Tuning a helical minibinder against the exodeoxyribonuclease VII large subunit

The starting design is a 70-residue minibinder of three helices, modelled against strands and loops of the exodeoxyribonuclease VII large subunit from Duncaniella. Every structure and binding outcome described here comes from computation, with no experimental measurement behind it.

Target sequence, possibly a single domain of the protein: MSSSSAITLEEFTSRIAGAVNGAPGLAGIWVVAETSDVRRSGHCYLELVQKHPVTGDPVARLRGTIWRGTFAQIDMKFSEATGQRLESGMKVMVRVTASFHPAYGLSANITDIDPSYTIGDLMRRRLEILNRLRAEGIINLNREVEW

Starting binder sequence: SPELEELFRLFKESLEAVLENVDDREERVEAMDRLKDAYEELVEEADASDEEKAQAIKDLQALVIYLIFQ

Predicted structure:
């Protein structure tokens, strides 16, 4: 075996693209993540992040895009359900397809959103805040209600 | 396709110039989106197969995503 049997980086990255692009486990998959660095115009560019629940350190990160053909519909669907436009720092459930380009790398194409996940997270956070205030004695028995 | 290769080269240079010369992040994204949209219109008009056109569009999409997050 010798170095003359080596392949080019272009060939190797093309093999990676072939393994990722169109792979059933990586196409049309529902993923939960937090949005980061949302940049919107006609298209929407963002990062999807998962943070460690205790330390807050990033565990996973993937660049993502919502193309113009679907962005208006996704943003409207999300805002009608949640009362908020899609922005950074939101916990979301999105339908993604992975895409790898030999020169420009890995990204996710987002084609759908499930606002029910975000609604549940917002409601859970509200309940946690109220329970914390009750435990600190700021909300007394006269307010008995938030169960 | 020589036509699609030339289009990609010209638009890649323009996208890189936006990154180099436009400091405001929102202005960068808007400029890159305009370039991407113009590129896609020219690709659709090119004398090339549908398969070549689809690949040309995917190539610039990947480049735009890469540059926006630099």
């Amino acid at each position: 075996m010798s170095s003359s049997s080596a392949i080019t980086l272009e060939e190797f990255t093309s093999r990676i693209a072939g393994a990722v692009n169109g792979a059933p486990g990586l196409a049309g998959i529902w993923v939960v993540a937090e949005t980061s660095d949302v940049r919107r115009s006609g298209h929407c560019y963002l990062e999807l992040v998962q943070k460690h629940p205790v330390t807050g350190d990033p565990v996973a990160r993937l660049r993502g895009t919502i193309w113009r053909g679907t962005f208006a519909q996704i943003d409207m669907k999300f805002s009608e359900a949640t009362g908020q436009r899609l922005e950074s720092g939101m916990k979301v459930m999105v339908r993604v397809t992975a895409s790898f380009h030999p020169a420009y790398g890995l990204s996710a194409n987002i084609t759908d959103i499930d606002p029910s996940y975000t609604i549940g997270d917002l409601m859970r956070r509200r309940l946690e805040i109220l329970n914390r205030l009750r435990a600190e004695g700021i909300i007394n028995l006269n307010r008995e209600v938030e169960w | 396709s020589p036509e699609l290769e030339e289009l990609f080269r010209l638009f890649k240079e323009s996208l890189e110039a936006v990154l180099e010369n436009v400091d405001d992040r929102e202005e960068r994204v808007e400029a890159m989106d305009r370039l991407k949209d113009a590129y896609e219109e020219l690709v659709e008009e090119a004398d090339a197969s549908d398969e070549e056109k689809a690949q040309a569009i995917k190539d610039l999409q990947a480049l735009v995503i890469y540059l926006i997050f630099q």

Along the binder's second helix, Arg25 and Asp37 form salt bridges with target Asp37 and Arg68, respectively. Between them, Val29 rests on target Arg39 and Tyr45, Asp33 hydrogen-bonds to target Ser41 and Tyr45, and Lys36 lies against target Trp67. The third helix offers a largely nonpolar face, with Val64, Ile65, Ile68 and Phe69 covering the area around target Tyr45, Arg63 and Trp67. Binder Ala62, Leu63 and Tyr66 gather around target Tyr104, joined by Phe8 from the first helix. Each candidate is made from, and compared with, the best design so far, called the parent sequence.

In this binder, F8H+V64E+I68M+Q70R is predicted to reduce binding. In the parent, Phe8 touches target Tyr104, Val64 and Ile68 touch target Tyr45, and Gln70 only grazes target Arg63. The candidate cannot be placed reliably, so its contacts are unknown. A carboxylate beside the Tyr45 ring is a plausible liability, but none of the four mutations can be singled out. The parent sequence stays.

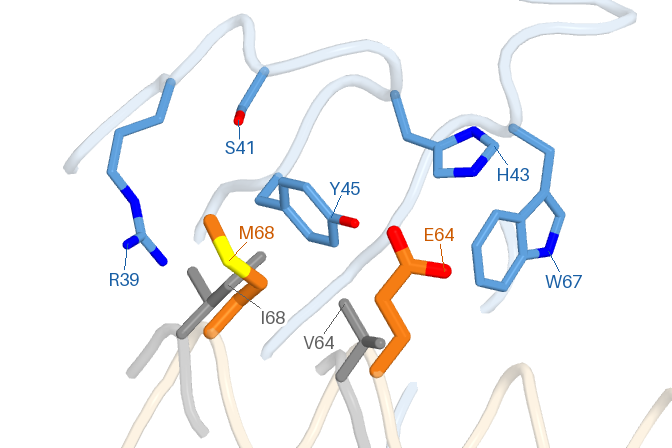
I68M and V64E near target Arg39, Tyr45 and Trp67, with old side chains in gray, new ones in orange and target residues in blue. The close-ups each come from a single predicted structure, whose polar contacts are dashed; the text counts only contacts that most of the models share.

The E44L+E45Q variant is predicted to bind the target more tightly than the parent sequence. Neither second-helix position makes a lasting target contact before or after mutation. Binder Lys36 gains a contact with target His43, but the contacts offer no direct explanation. Both mutations are carried forward.

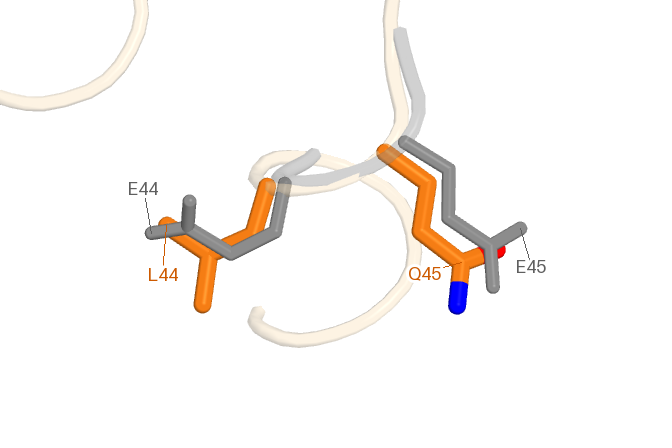
E44L and E45Q, with no target residue near enough to draw.

The binder is altered by D37S+L63E, and its modelled grip on the target is greatly loosened. In the parent, binder Asp37 hydrogen-bonds to target His43 and pairs with target Arg68, while Leu63 leans on target Tyr104. No dependable arrangement emerges for the candidate. Serine cannot form the salt bridge, and glutamate brings charge to a nonpolar contact, so either could be responsible. Both are discarded.

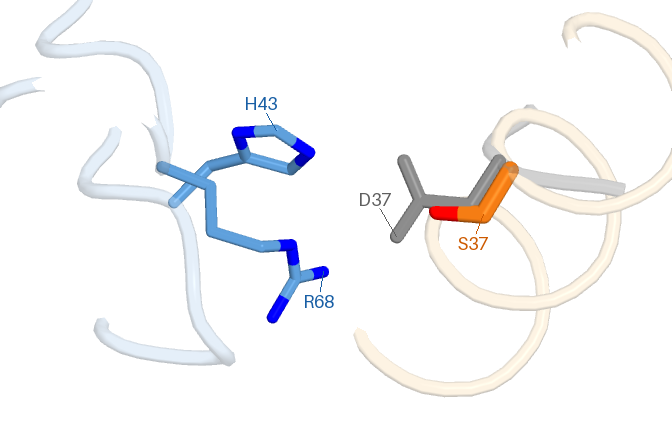
D37S laid onto the parent's pose, beside target His43 and Arg68.

With K36Y, the computed association with the target seems to improve greatly. Tyrosine gives up the lysine's hydrogen bond to target His43 but still lies against both His43 and Trp67. Binder Asp33 gains hydrogen bonds to the backbone of target Gly42 and His43, while Val64 loses touch with target Tyr45. A flat, rigid ring probably suits these aromatic neighbors better than a flexible charged chain, and may help seat Asp33 against the loop. K36Y joins the parent sequence.

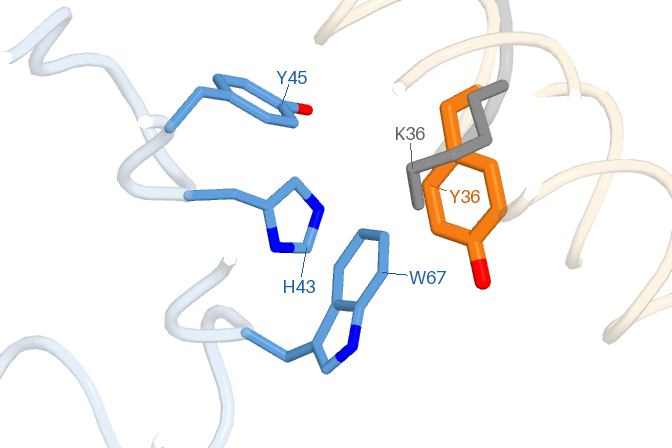
K36Y beside target His43, Tyr45 and Trp67.

The modelled complex bearing R25K+D37Y is likely much looser than with the parent sequence. Binder Lys25 stays beside target Arg39 but lacks the arginine's salt bridge to target Asp37. Binder Tyr37 touches target Arg68, but the former charge pairing is gone, as is the hydrogen bond to target His43. Salt bridges vanish at both positions, and this candidate alone cannot say which matters more. Neither mutation is kept.

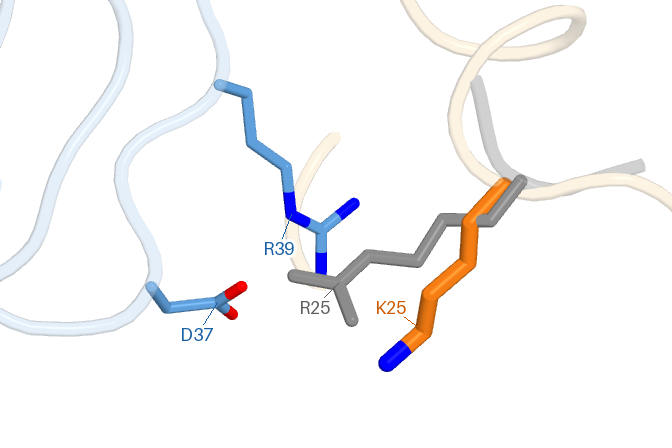
R25K beside target Asp37 and Arg39.

In this binder, A62L+I65Q is expected to reduce binding. Binder Leu62 keeps alanine's contact with target His101 but trades Tyr104 for Ser99, and binder Asp59 loses its hydrogen bond to His101. Gln65 gives up isoleucine's contact with target Arg63 and hydrogen-bonds to target Thr65, Ser107 and Asn109. New hydrogen bonds need not be a net gain, since polar groups must shed water to form them, and the larger residue at 62 may also disturb the fit. The parent sequence stands.

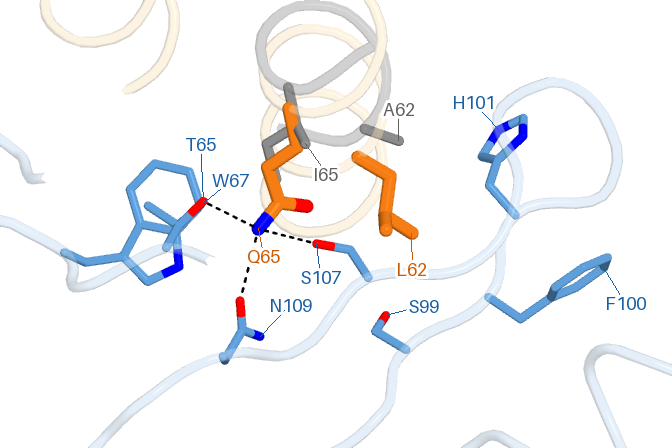
I65Q and A62L among target Thr65, Trp67, Ser99, His101, Ser107 and Asn109.

The V29R+I68V variant is predicted to bind less tightly than the parent sequence. Binder Arg29 loses valine's contact with target Tyr45 and puts a positive charge near target Arg39. Val68 keeps the backbone hydrogen bond to Arg39 but no longer rests against it, and the salt bridges of binder Arg25 and Asp33, to target Asp37 and Arg68, disappear. Repulsion and thinner packing may both contribute, and the pair is dropped.

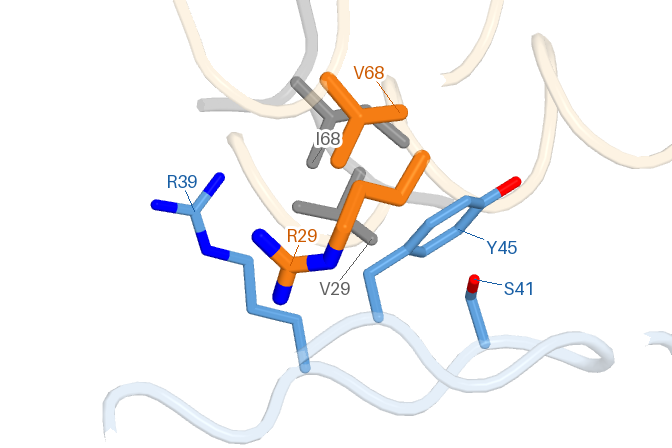
V29R and I68V near target Arg39, Ser41 and Tyr45.

The binder is altered by R25K alone, and its predicted grip stays about as it was. The salt bridge to target Asp37 is again lost, while contact with target Arg39 remains. That bridge therefore appears dispensable, which points to D37Y, alone or in combination, as the source of the large loss with R25K+D37Y. The parent keeps Arg25.

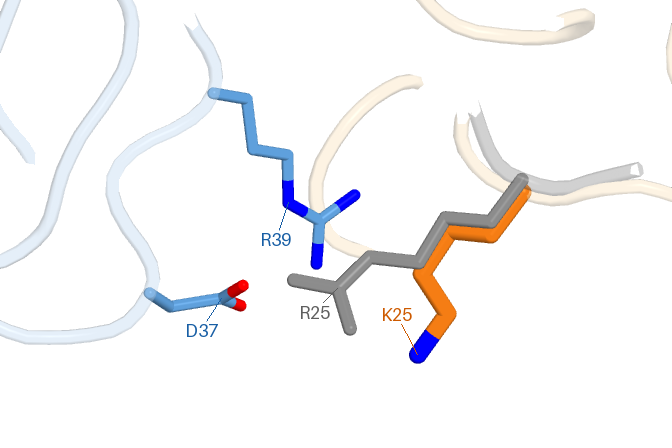
R25K with target Asp37 and Arg39.

The computed complex bearing V29Y is likely looser than with the parent sequence. Tyrosine adds a hydrogen bond to target Arg39 but gives up valine's contact with target Tyr45. Binder Arg25 also loses its packing against Arg39, and Asp33 its packing against target Ser41 and Tyr45. The ring seems too bulky for this spot; like arginine before it, it misses a Tyr45 contact that compact valine makes. Val29 is retained.

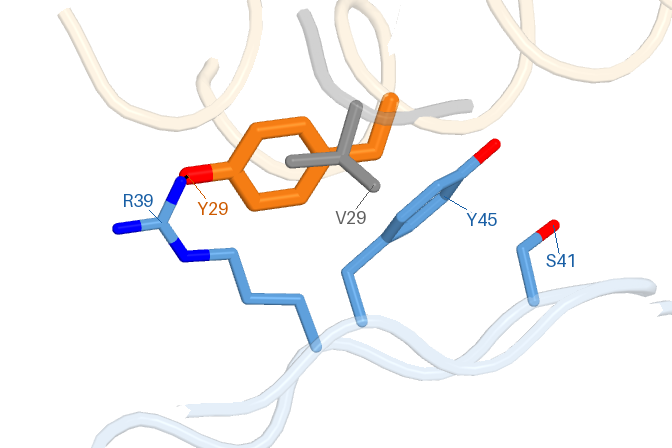
V29Y near target Arg39, Ser41 and Tyr45.

In this binder, R25E+V29K+Y36F+L63I is predicted to reduce binding sharply. Glu25 loses the bridge to target Asp37 and hardly reaches target Arg39, while Lys29 sets a like charge beside that arginine and leaves target Tyr45. Phe36 and Ile63 keep their predecessors' partners, yet binder Asp33 loses its bonds to the target's Gly42 and His43 backbone and to Arg68. Positive charge at 29 is again a suspect, though it is not isolated. All four mutations are set aside.

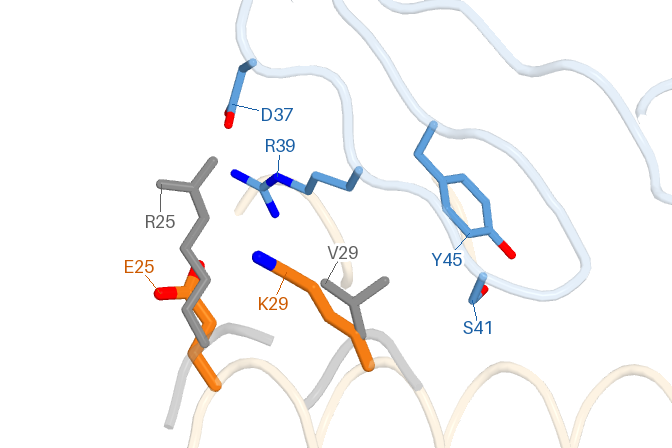
V29K and R25E near target Asp37, Arg39, Ser41 and Tyr45.

The E6R+V64L variant is expected to bind more tightly than the parent sequence. Binder position 6 has no stable target contact with either residue. Val64 only brushes target Trp67, whereas the longer leucine reaches both Tyr45 and Trp67, and binder Phe69 gains contact with target Asp37. Better nonpolar filling between the two rings is the visible explanation, although E6R may contribute. Both mutations enter the parent sequence.

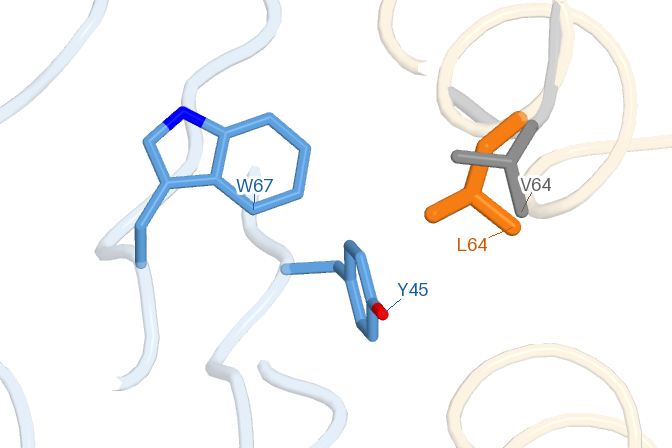
V64L beside target Tyr45 and Trp67.

The binder is altered by E51A+L67M, and its modelled grip is about unchanged. Both positions lie in the third helix, and neither engages the target consistently before or after, which fits the neutral result. The mutations are not adopted.

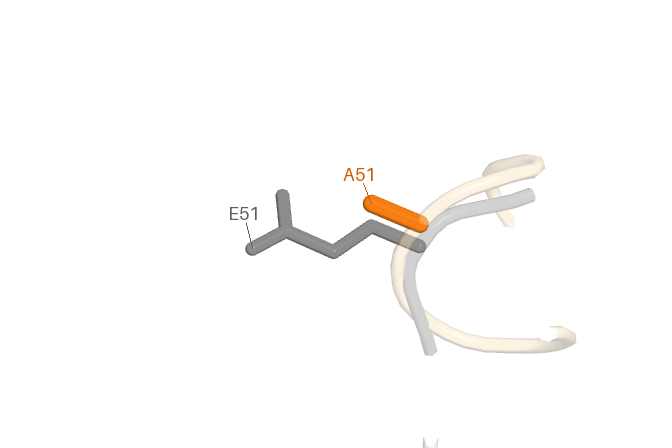
E51A, with no target residue within drawing range.

With A62Q+I65F, the predicted association seems to deteriorate severely. Gln62 hydrogen-bonds to target Ser99 but loses Tyr104, and Phe65 exchanges target Trp67 for Gly64. Binder Asp59 loses its hydrogen bond to target His101, while Val29 and Leu64 part from target Arg39 and Tyr45, respectively. As with A62L+I65Q, the pattern suggests that this stretch of helix has little room for larger side chains. The parent sequence is unchanged.

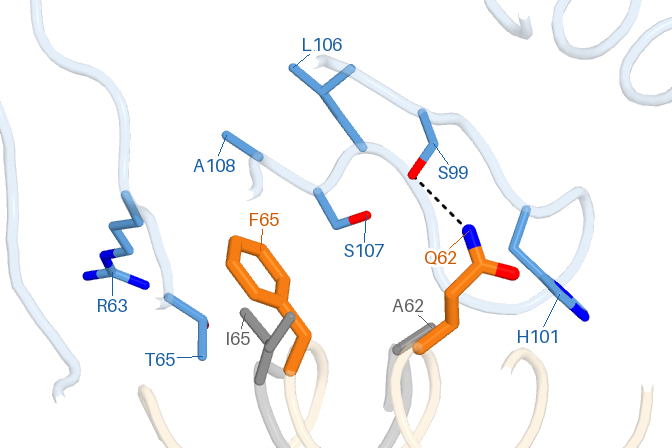
I65F and A62Q among target Arg63, Thr65, Ser99, His101 and Ser107.

The modelled complex bearing D23T+R34S+A38E+L67M is likely tighter than with the parent sequence. Binder position 23 is in a loop, 34 and 38 are in the second helix, and 67 is in the third. None holds a persistent target contact in either form, so the contacts leave this gain unexplained. All four are carried forward.

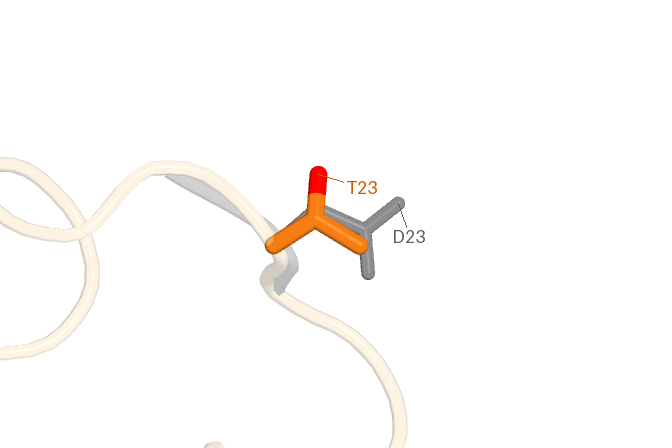
D23T, with no target residue close enough to appear.

In this binder, F8S+L64P is predicted to reduce binding greatly. The mutations remove the ring that meets target Tyr104 and the leucine that spans target Tyr45 and Trp67, and the candidate's position on the target is uncertain. Proline also lacks the backbone amide hydrogen that a helix uses, so it may distort the third helix. Neither mutation is kept.

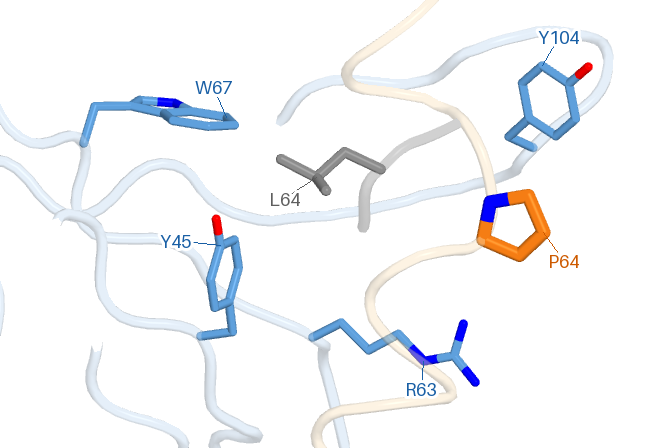
L64P laid onto the parent's pose, near target Tyr45, Arg63, Trp67 and Tyr104.

The D33L+Y36L+Q61L+A62N variant is computed to bind far less tightly than the parent sequence. In the parent, Asp33 bonds to target Ser41, Gly42, His43, Tyr45 and Arg68, Tyr36 and Gln61 touch target Trp67, and Ala62 fits against target His101 and Tyr104. The candidate yields no trustworthy placement. A leucine side chain cannot reproduce the aspartate's polar network, which is a probable cost, though the other mutations may share the blame. The parent sequence stays.

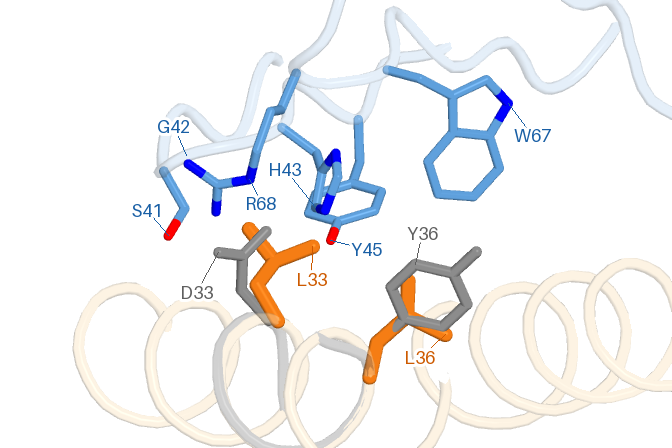
D33L and Y36L laid onto the parent's pose, near target Ser41, Gly42, His43, Tyr45, Trp67 and Arg68.

The binder is altered by R25F+I68Q, and its predicted grip is loosened. Phe25 still touches target Arg39 but cannot pair with target Asp37. Gln68 keeps the backbone hydrogen bond to Arg39 and the contact with target Tyr45. Elsewhere, binder Asp33 gains packing against Tyr45 but loses its bond to target Gly42, and Ile65 leaves target Arg63. Since R25K sheds the same salt bridge harmlessly, these shifts or the polar residue at 68 are likelier causes. The pair is rejected.

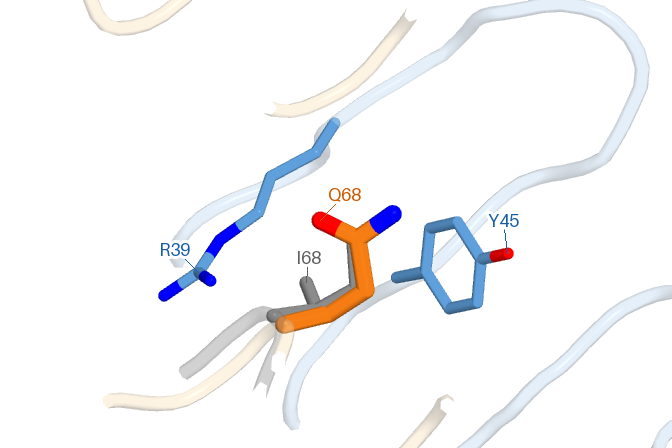
I68Q beside target Arg39 and Tyr45.

With R25N+Y36W, the computed association seems to deteriorate. The short Asn25 no longer holds target Asp37 or Arg39, while Trp36 meets target His43 and Trp67 as tyrosine does. The loss may come from giving up the Arg39 contact, which lysine preserves, or from a poorer fit of the larger ring. Neither mutation is adopted.

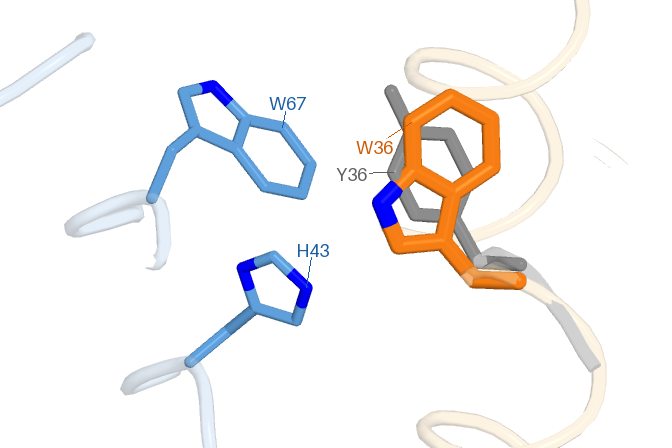
Y36W beside target His43 and Trp67.

The best design overall carries E6R+D23T+R34S+K36Y+A38E+E44L+E45Q+V64L+L67M. It is predicted to bind far better than the starting design, and its interface is modelled with confidence.

Final binder sequence: SPELERLFRLFKESLEAVLENVTDREERVEAMDSLYDEYEELVLQADASDEEKAQAIKDLQALLIYMIFQ

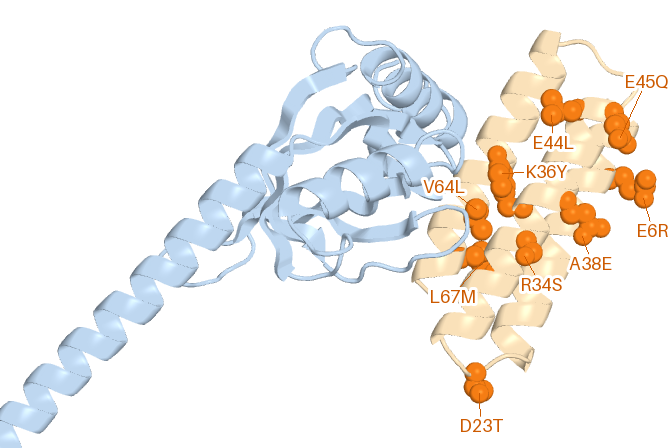
The whole final complex, with the target in pale blue, the binder in pale orange and side chains that differ from the start as orange spheres.

On the binder's second helix, the predictions favor tyrosine at 36 against target His43 and Trp67, the only gain traced to a single mutation. They favor keeping aspartate at 33 and 37, where the carboxylates engage the target's Ser41 to His43 loop and Arg68, and a compact nonpolar residue such as valine at 29. Position 25 accepts arginine or lysine, both long enough to lie along target Arg39.

On the third helix, the predictions favor a closely fitted nonpolar face, though the evidence comes from combined mutations. This means small alanine at 62, leucine at 64 between target Tyr45 and Trp67, and isoleucine at 65 and 68, with binder Phe8 and Leu63 covering target Tyr104. Binder Asp59, Tyr66 and Phe69 also carry contacts but are never varied. Candidates predicted to bind less well suggest what to avoid: bulk or positive charge at 29, loss of the carboxylates at 33 and 37, enlargement of 62 together with replacement of Ile65, and charged residues or proline within the third helix's nonpolar face.